# Exploring antibody replacements against a DUF4325 protein

The target is a DUF4325 domain-containing protein from the Bacteroidota/Chlorobiota group.

Target sequence: METVNLKEFGPIISDRETGFKIYNLIKAKNPHSTIVNIDMDGIKSMATFCAKQIFGKLYIDLTPSVFYNNIKIIRATEDVKLIIRLGIQNAVENL

Starting Fv, with heavy chain (HC) and light chain (LC) each numbered sequentially: VH: DVQLKQSGPGLVQPSQSLSITCTVSGFSLKFFQGHWVRQSPGKGLEWLGVIYHGHRTNYNAAFISRLTISKDNSKSQVFFKMNSLQANDTGIYYCGRWDIFVDMDYWGQGTSVTVSS VL: DIQMTQTTSSLSASLGDRVTISCRASQDDSSYVNWYQQKPDGTVKLLIYYTSYLQSGVPSRFSGSGSGTDYSLTISNLEQEDIATYFCQQHGSDPVTFGGGTKLEIK

A model of the two together, with the target as the first chain:
Amino acid sequence: METVNLKEFGPIISDRETGFKIYNLIKAKNPHSTIVNIDMDGIKSMATFCAKQIFGKLYIDLTPSVFYNNIKIIRATEDVKLIIRLGIQNAVENL
Amino acid sequence: DVQLKQSGPGLVQPSQSLSITCTVSGFSLKFFQGHWVRQSPGKGLEWLGVIYHGHRTNYNAAFISRLTISKDNSKSQVFFKMNSLQANDTGIYYCGRWDIFVDMDYWGQGTSVTVSS
Amino acid sequence: DIQMTQTTSSLSASLGDRVTISCRASQDDSSYVNWYQQKPDGTVKLLIYYTSYLQSGVPSRFSGSGSGTDYSLTISNLEQEDIATYFCQQHGSDPVTFGGGTKLEIK
Repeated sequence: METVNLKEFGPIISDRETGFKIYNLIKAKNPHSTIVNIDMDGIKSMATFCAKQIFGKLYIDLTPSVFYNNIKIIRATEDVKLIIRLGIQNAVENL
Repeated sequence: DVQLKQSGPGLVQPSQSLSITCTVSGFSLKFFQGHWVRQSPGKGLEWLGVIYHGHRTNYNAAFISRLTISKDNSKSQVFFKMNSLQANDTGIYYCGRWDIFVDMDYWGQGTSVTVSS
Repeated sequence: DIQMTQTTSSLSASLGDRVTISCRASQDDSSYVNWYQQKPDGTVKLLIYYTSYLQSGVPSRFSGSGSGTDYSLTISNLEQEDIATYFCQQHGSDPVTFGGGTKLEIK
């Protein structure tokens, strides 16, 4: 099990460079074969395009089965959870 | 409000098929998975299978030869069909919503199924 | 497959008691353990997810703890409405598996 803490990128994740950094940080933990814990403590808000760039891209790249098994998102606020769902939905709809 | 309502016959004869329709409201099947779980006197709670966002399925290996899960996103319905029921398939069958953050967070009311001998 | 064991199948306690229900995984499941409440009428609710996180709308008298292979659900200040069967569930690996349940009754 690997853990990625996003606190240092918070409290608001709203620019493309940060979204790209976070995606690459998660990908470097090899989530296709390793459970990756993504700790959202300290993240108050996120732009939807960032959620798409991070979680939407992971969902597509890993496929739904691997994503649900290996990507564990913890300590997200209700607002951030909603944004993550929207980012994934937008990524799926743009295929 | 999130709801899952189940329909289907409660009494099934041996060797017949069981069909349950789970009709959902308050959320979209385009983003949430539909899972099926049963509870039986002999084995307790067992996970049976899932249908993912894109109609892909995954089944418990013990049931894969006789279980089919499908859905219609436009009707907000998940369909469960299991063939060749025997007495030990008697139990309560649940559909459930699976969220990426918490697993199965809302359950249907259950469908009590009796396979008479 | 990871097996989940609830050694205590039935438990009796008094109103106001503190009750702890145990669950053991056959191998480390990385704290991906949920707790469910099944009422006598068959309705099921999620109480706790990821070992210790309280689901929205669940009373704060419910709490979860554990790590590795050993997990527990604690009910403080037991109330009449807590008559139910409690199940643990793991998702540390596929397939999802459940404990055998612990039936809680009030004396």

Every structure here is computed, and every binding outcome is inferred from those models rather than measured.

## LC S30W

What happens when a large tryptophan replaces LC Ser30 in CDR-L1?

Prediction: The mutant ranks about level with the start, which remains the working design. The serine only grazes target Met1, whereas tryptophan rests against it. Chain ends are often mobile, so covering this one may be worth little.

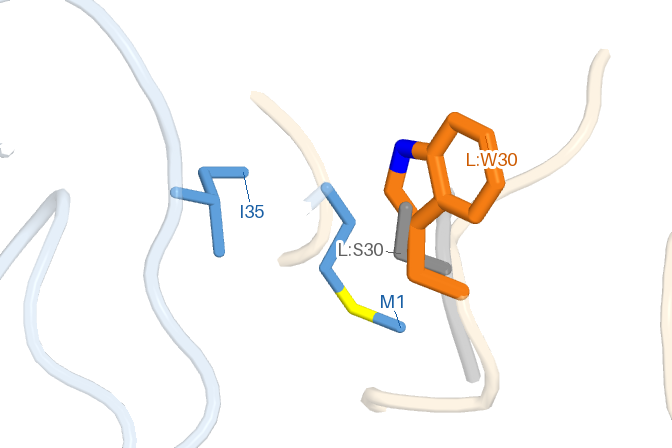
LC S30W near target Met1 and Ile35, with the old side chain gray, the new one orange and target residues blue. These views use one predicted model apiece and draw its polar contacts as dashes; only those that persist from model to model count as bonds in the text.

## HC F31K

How does lysine fare in place of HC Phe31 in CDR-H1?

Prediction: Predicted affinity falls sharply, and phenylalanine stays. Its ring lies against Arg85 and Gln89 on a target helix. The mutant cannot be placed reliably, so its contacts are unknown, but losing a broad nonpolar face and bringing positive charge near target Arg85 could both hurt.

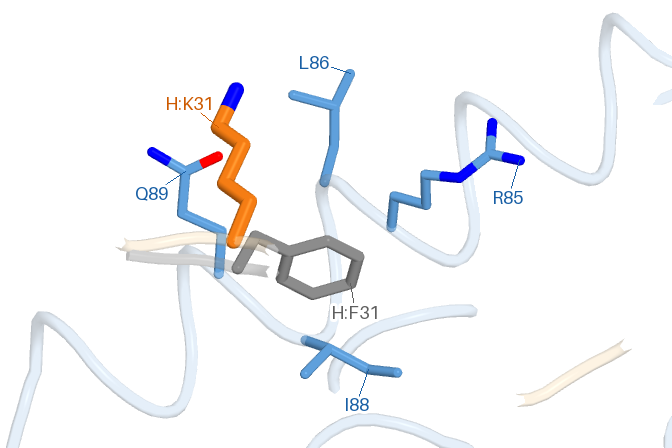
HC F31K laid onto the earlier design's pose, with target Arg85, Leu86, Ile88 and Gln89.

## HC Y52V/F101P

What follows from pairing valine at HC Tyr52 in CDR-H2 with proline at HC Phe101 in CDR-H3?

Prediction: This mutant is a poorer predicted binder and is set aside. HC Tyr52 touches target Pro64, Ser65 and Tyr68, while HC Phe101 sits among target Ile73, Lys81, Ile84 and Arg85. The mutant's binding geometry is uncertain. Both smaller residues probably cover less surface, and proline may reshape its loop, but their effects cannot be separated.

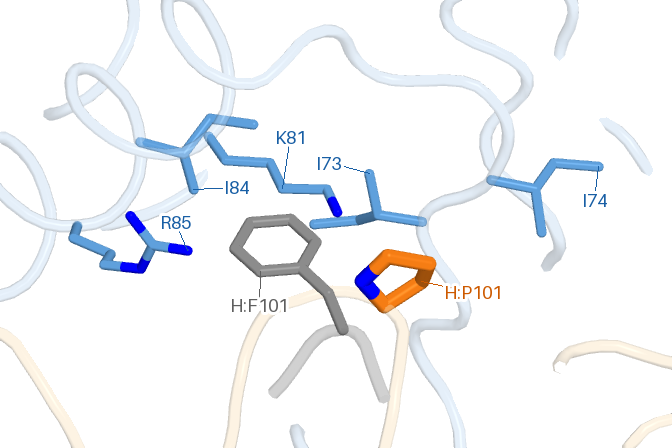
HC F101P with target Ile73, Ile74, Lys81, Ile84 and Arg85.

## HC I100L

Does it matter if HC Ile100 in CDR-H3 becomes its isomer, leucine?

Prediction: The modelled interface deteriorates, so isoleucine is retained. It leans on target Tyr68, and no dependable arrangement emerges for the leucine mutant. Since size and hydrophobicity hardly change, shape is the likely issue: isoleucine branches closer to the backbone, which may suit the local packing or the loop's conformation.

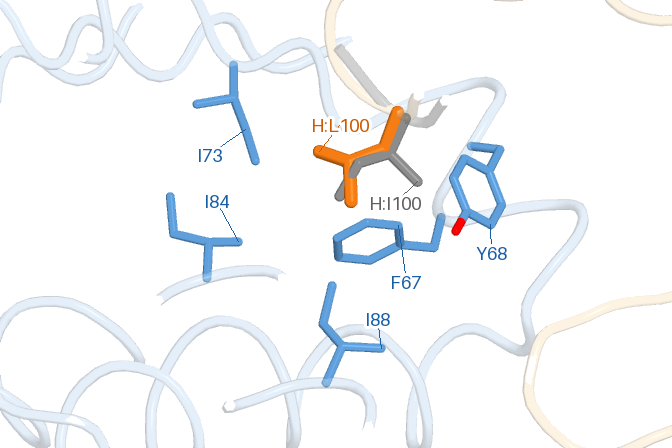
HC I100L with target Phe67, Tyr68, Ile73, Ile84 and Ile88.

## HC I100L/LC Y53R

What if that leucine comes with arginine in place of LC Tyr53 in CDR-L2?

Prediction: The pair ranks lower than the working design, and neither replacement is kept. Beforehand, HC Ile100 meets target Tyr68 and LC Tyr53 meets target Arg75; afterwards, the complex is too uncertain to read. Two neighbouring arginines could repel, but leucine is already unfavorable alone, so the loss cannot be assigned to LC Y53R.

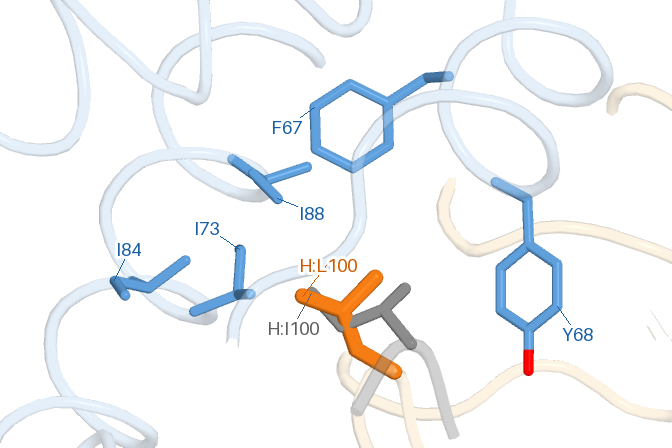
HC I100L in the double mutant, with target Phe67, Tyr68, Ile73, Ile84 and Ile88.

## LC S31G

What is the effect of trimming LC Ser31 in CDR-L1 to glycine?

Prediction: Predicted affinity is essentially unchanged, and serine stays. Neither residue makes a consistent contact with the target, so the side chain probably contributes little. Elsewhere, LC Asp94 settles against its hydrogen-bond partner, target Asn69, without evident benefit.

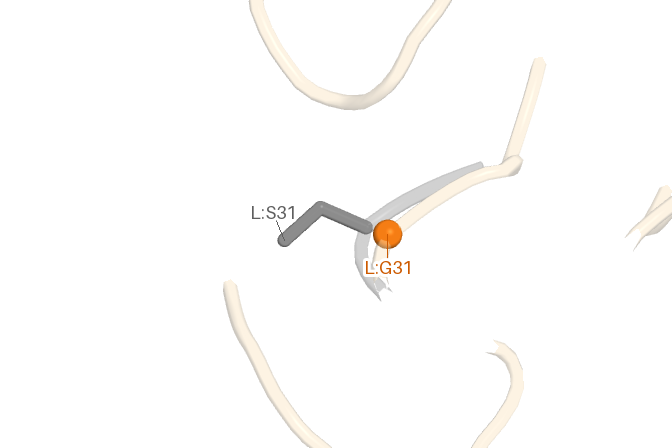
LC S31G, with no target residue near enough to be drawn.

## HC G54P

How does the design respond when rigid proline replaces flexible HC Gly54 in CDR-H2?

Prediction: The modelled interface improves, and this mutant becomes the working design. Glycine has no lasting target contact, whereas the proline ring meets target Val92, a suitably nonpolar partner. HC His53 also gains a backbone hydrogen bond with target Tyr59, and HC Asn58 comes against target Ser65. Proline may therefore help both by covering hydrophobic surface and by holding the loop in a useful shape.

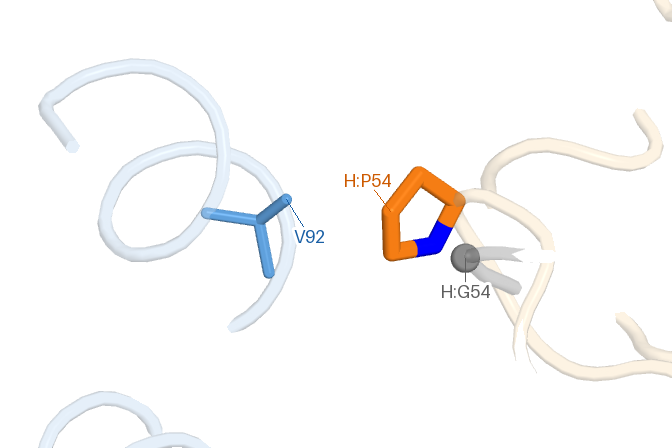
HC G54P beside target Val92.

## LC S30Q

With the proline in place, what does glutamine do at LC Ser30?

Prediction: The ranking hardly moves, and the working design keeps serine. Both residues now touch target Met1. As with tryptophan, a longer side chain at this apparently peripheral site seems to add little.

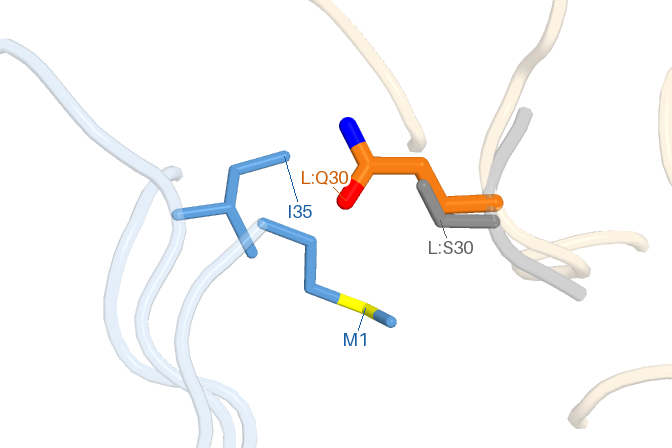
LC S30Q near target Met1 and Ile35.

## HC F31Y

What comes of adding a hydroxyl to HC Phe31, making it tyrosine?

Prediction: The mutant is a comparable predicted binder and is not carried forward. Either ring lies along target Arg85, Leu86 and Gln89. Set beside the lysine result, this suggests that a broad, uncharged face suits the helix, with or without a hydroxyl.

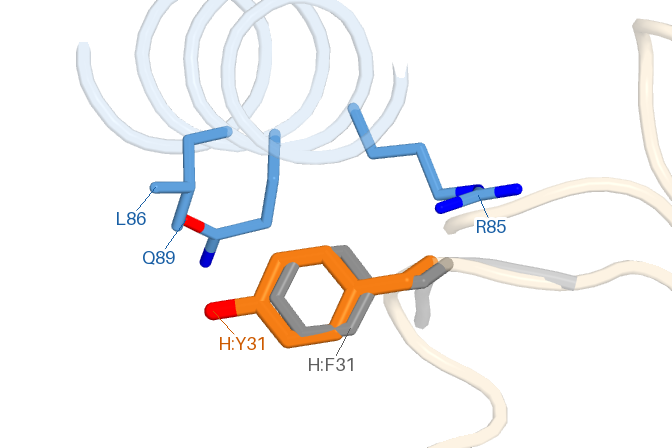
HC F31Y with target Arg85, Leu86 and Gln89.

## LC Y53V

How does the smaller valine compare with LC Tyr53?

Prediction: The two rank about equally, and tyrosine remains. Its contact with target Arg75 disappears, and valine finds no regular partner instead. That contact with a target loop appears dispensable, a reminder that touching the target does not always make a residue important.

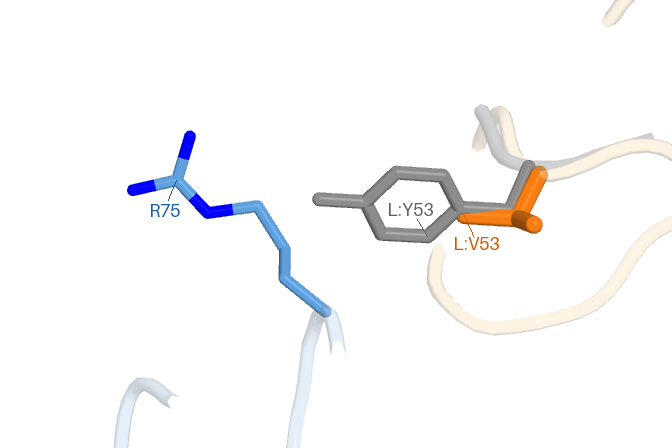
LC Y53V near target Arg75.

## HC D99E

What happens if HC Asp99 in CDR-H3 is lengthened to glutamate?

Prediction: Predicted affinity falls, so aspartate is kept. Both acids form a salt bridge with target Arg85, and the contacts alone do not explain the difference. Perhaps the extra methylene requires a less comfortable conformation to reach the same partner.

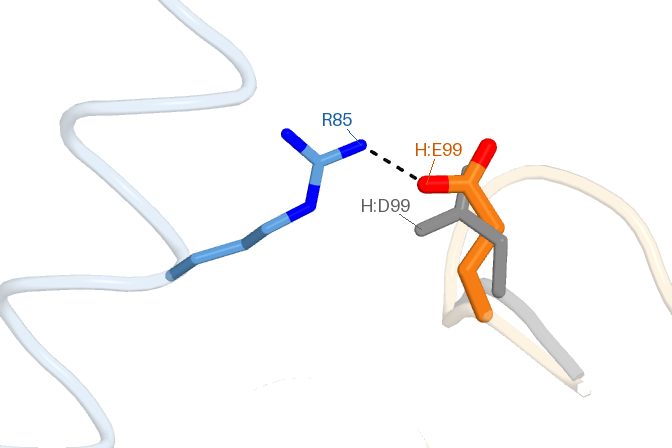
HC D99E with target Arg85.

## LC Y32M

Where does methionine in place of LC Tyr32 in CDR-L1 leave the design?

Prediction: The modelled interface is about as good as before, and the working design stands. Tyrosine touches target Met1, Ile35 and Lys72, while methionine reaches only Lys72. LC Tyr53 meanwhile gains contact with target Ile74. This may compensate, or the lost contacts may simply matter little.

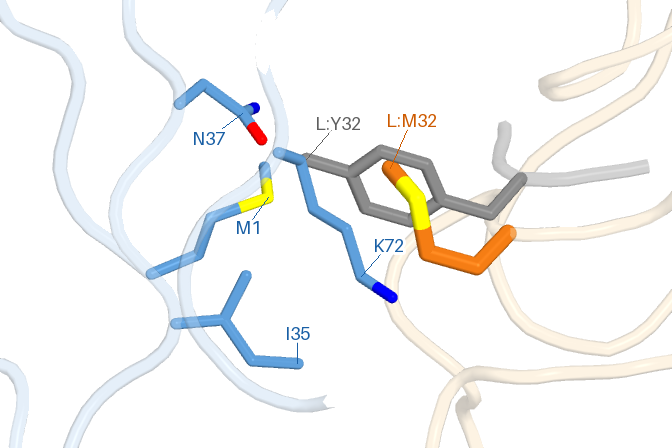
LC Y32M with target Met1, Ile35, Asn37 and Lys72.

## LC D94N

What changes when neutral asparagine replaces LC Asp94 in CDR-L3?

Prediction: Predicted affinity holds roughly steady, and the replacement is not adopted. Both residues lie against target Asn69 and hydrogen-bond to it, so the charge seems unnecessary for this neutral partner. Elsewhere, HC Asn58 exchanges its packing against target Ser65 for a hydrogen bond.

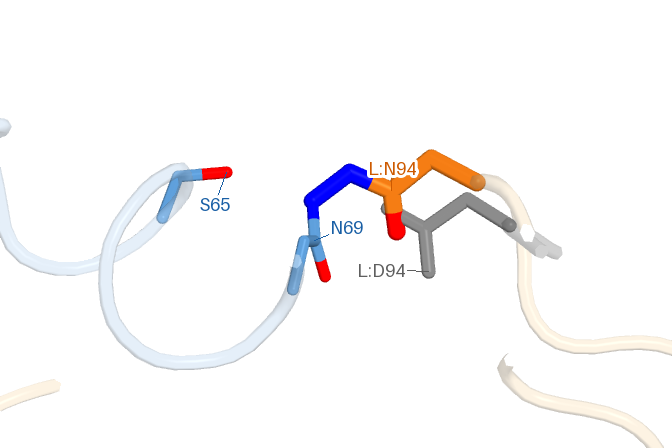
LC D94N near target Ser65 and Asn69.

## HC P54L/LC Y32E

How do leucine at HC Pro54 and glutamate at LC Tyr32 fare together?

Prediction: The mutant ranks far lower and is dropped. In the working design, HC Pro54 meets target Val92, and LC Tyr32 covers target Met1, Ile35 and Lys72. The mutant yields no trustworthy placement. Leucine could loosen CDR-H2, and glutamate could sit poorly beside the nonpolar target residues despite the nearby lysine, but neither replacement is tested alone.

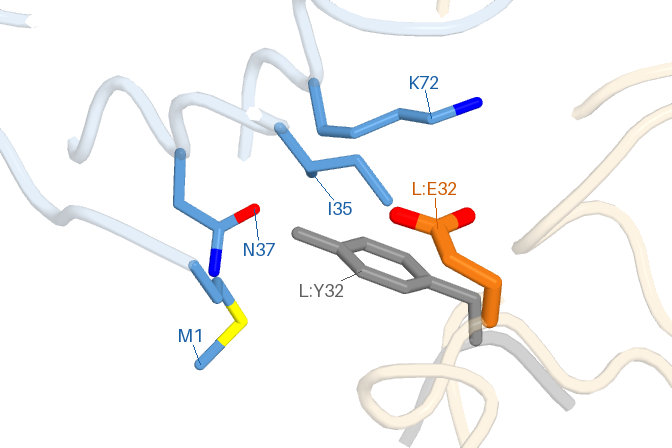
LC Y32E with target Met1, Ile35, Asn37 and Lys72.

## HC D99N/LC Y50V

What results from asparagine at HC Asp99 combined with valine at LC Tyr50 in CDR-L2?

Prediction: This is a much poorer predicted binder, and both original residues stay. HC Asp99 pairs with target Arg85, and LC Tyr50 rests on target Ile74 in a strand. How the mutant would sit is unresolved. Asparagine cannot form the salt bridge, and valine has less reach than tyrosine, so either or both could be responsible.

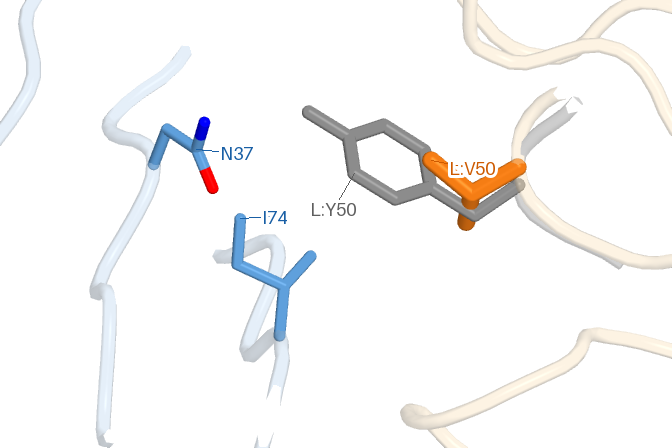
LC Y50V laid onto the earlier design's pose, with target Asn37 and Ile74.

## HC K30T/LC T51A

What about threonine at HC Lys30 in CDR-H1, together with alanine at LC Thr51 in CDR-L2?

Prediction: Predicted affinity rises, and both replacements enter the working design. A salt bridge from HC Lys30 to target Glu93 gives way to a hydrogen bond from HC Thr30 to target Gln89. Exposed salt bridges often contribute little, and a shorter side chain costs less to immobilize, which may favor the exchange. Neither residue at LC position 51 consistently touches the target, but an indirect effect is possible, so the gain belongs to the pair.

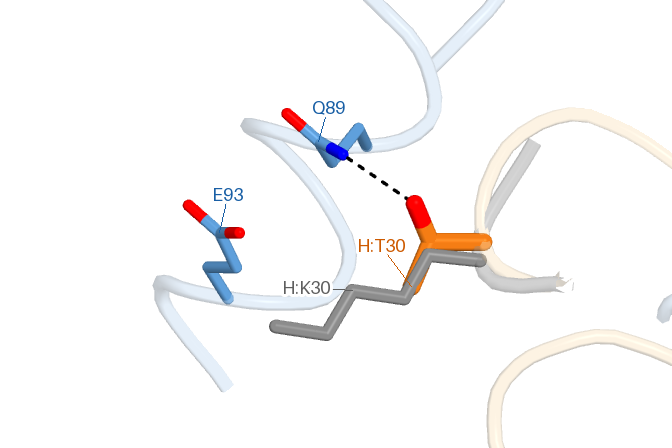
HC K30T with target Gln89 and Glu93.

## HC F31L/Y52R

How does the design respond to leucine at HC Phe31 and arginine at HC Tyr52?

Prediction: The modelled interface deteriorates greatly, and both rings are retained. Leucine still touches target Arg85, Leu86 and Gln89 but misses Leu82, which phenylalanine now reaches. Arginine keeps target Pro64 and Tyr68 but loses Ser65. A hydrogen bond between LC His91 and target Asn69 also disappears. Flat rings may fit these helical surfaces more closely, although the cost of each replacement is unknown.

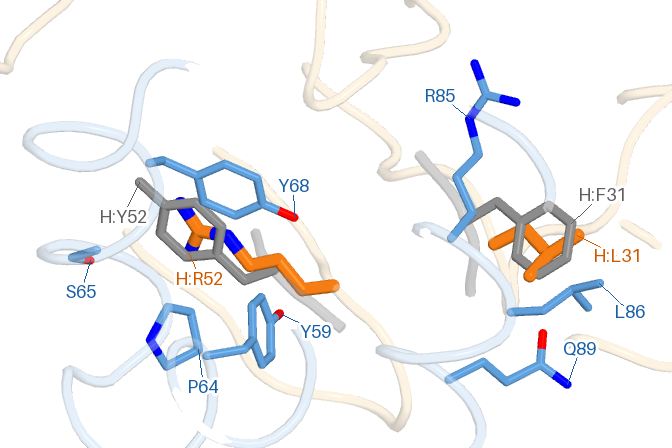
HC F31L/Y52R with target Tyr59, Pro64, Ser65, Tyr68, Arg85, Leu86 and Gln89.

## HC Q33D

What does the shorter, negatively charged aspartate do in place of HC Gln33 in CDR-H1?

Prediction: The mutant is a better predicted binder and becomes the working design. Glutamine both leans on target Tyr68 and hydrogen-bonds to it; aspartate keeps only the hydrogen bond. New packing appears between LC Tyr32 and target Met1, LC Tyr50 and target Lys72, and LC His91 and target Tyr68. Meanwhile, HC His53 loses its backbone hydrogen bond with target Tyr59, and LC His91 its hydrogen bond to target Asn69.

A carboxylate may be a stronger acceptor for the tyrosine hydroxyl, or the shorter side chain may let the light chain settle closer. With such mixed changes, the cause remains uncertain.

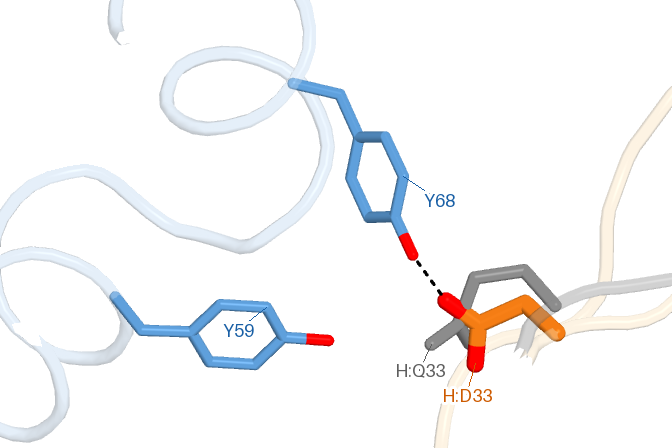
HC Q33D with target Tyr59 and Tyr68.

## The final design and what the target wants

The best design overall carries HC K30T/Q33D/G54P and LC T51A. It ranks far higher than the start, and its interface is predicted with moderate confidence.

Final sequence: VH: DVQLKQSGPGLVQPSQSLSITCTVSGFSLTFFDGHWVRQSPGKGLEWLGVIYHPHRTNYNAAFISRLTISKDNSKSQVFFKMNSLQANDTGIYYCGRWDIFVDMDYWGQGTSVTVSS VL: DIQMTQTTSSLSASLGDRVTISCRASQDDSSYVNWYQQKPDGTVKLLIYYASYLQSGVPSRFSGSGSGTDYSLTISNLEQEDIATYFCQQHGSDPVTFGGGTKLEIK

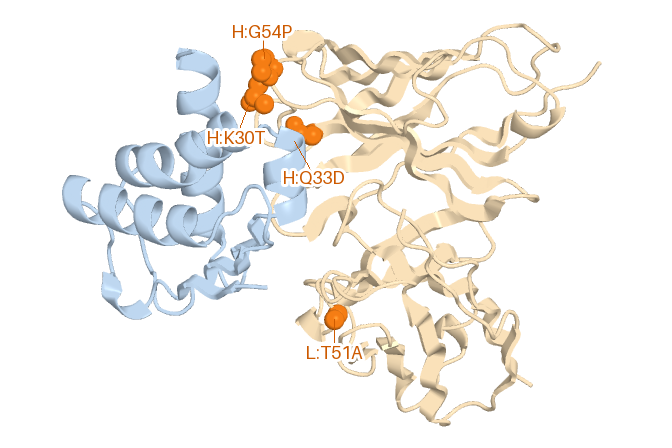
The whole final complex, with the target pale blue, the binder pale orange and side chains that differ from the start as orange spheres.

The predictions favor an interface carried largely by the heavy chain. HC position 31 suits an aromatic ring, phenylalanine or tyrosine, along the target helix bearing Arg85. HC Asp99 offers that arginine a short acid, and HC Ile100 fits against target Phe67 and Tyr68. HC Tyr52, HC Phe101 and LC Tyr50 also appear worth keeping as aromatics, though that evidence comes only from double mutants.

Around this core, the models favor proline at HC position 54 beside target Val92, and aspartate at HC position 33 to hydrogen-bond with target Tyr68. The small, polar HC Thr30, which reaches target Gln89, is favored in combination with LC Ala51.

The predictions argue against lysine at HC position 31, against the paired replacements that remove interface rings, and even against the conservative HC D99E and HC I100L. The single replacements tried at LC positions 30, 31, 32, 53 and 94 leave predicted affinity about the same, suggesting some freedom there, while the core appears to demand a close match in side-chain length and shape.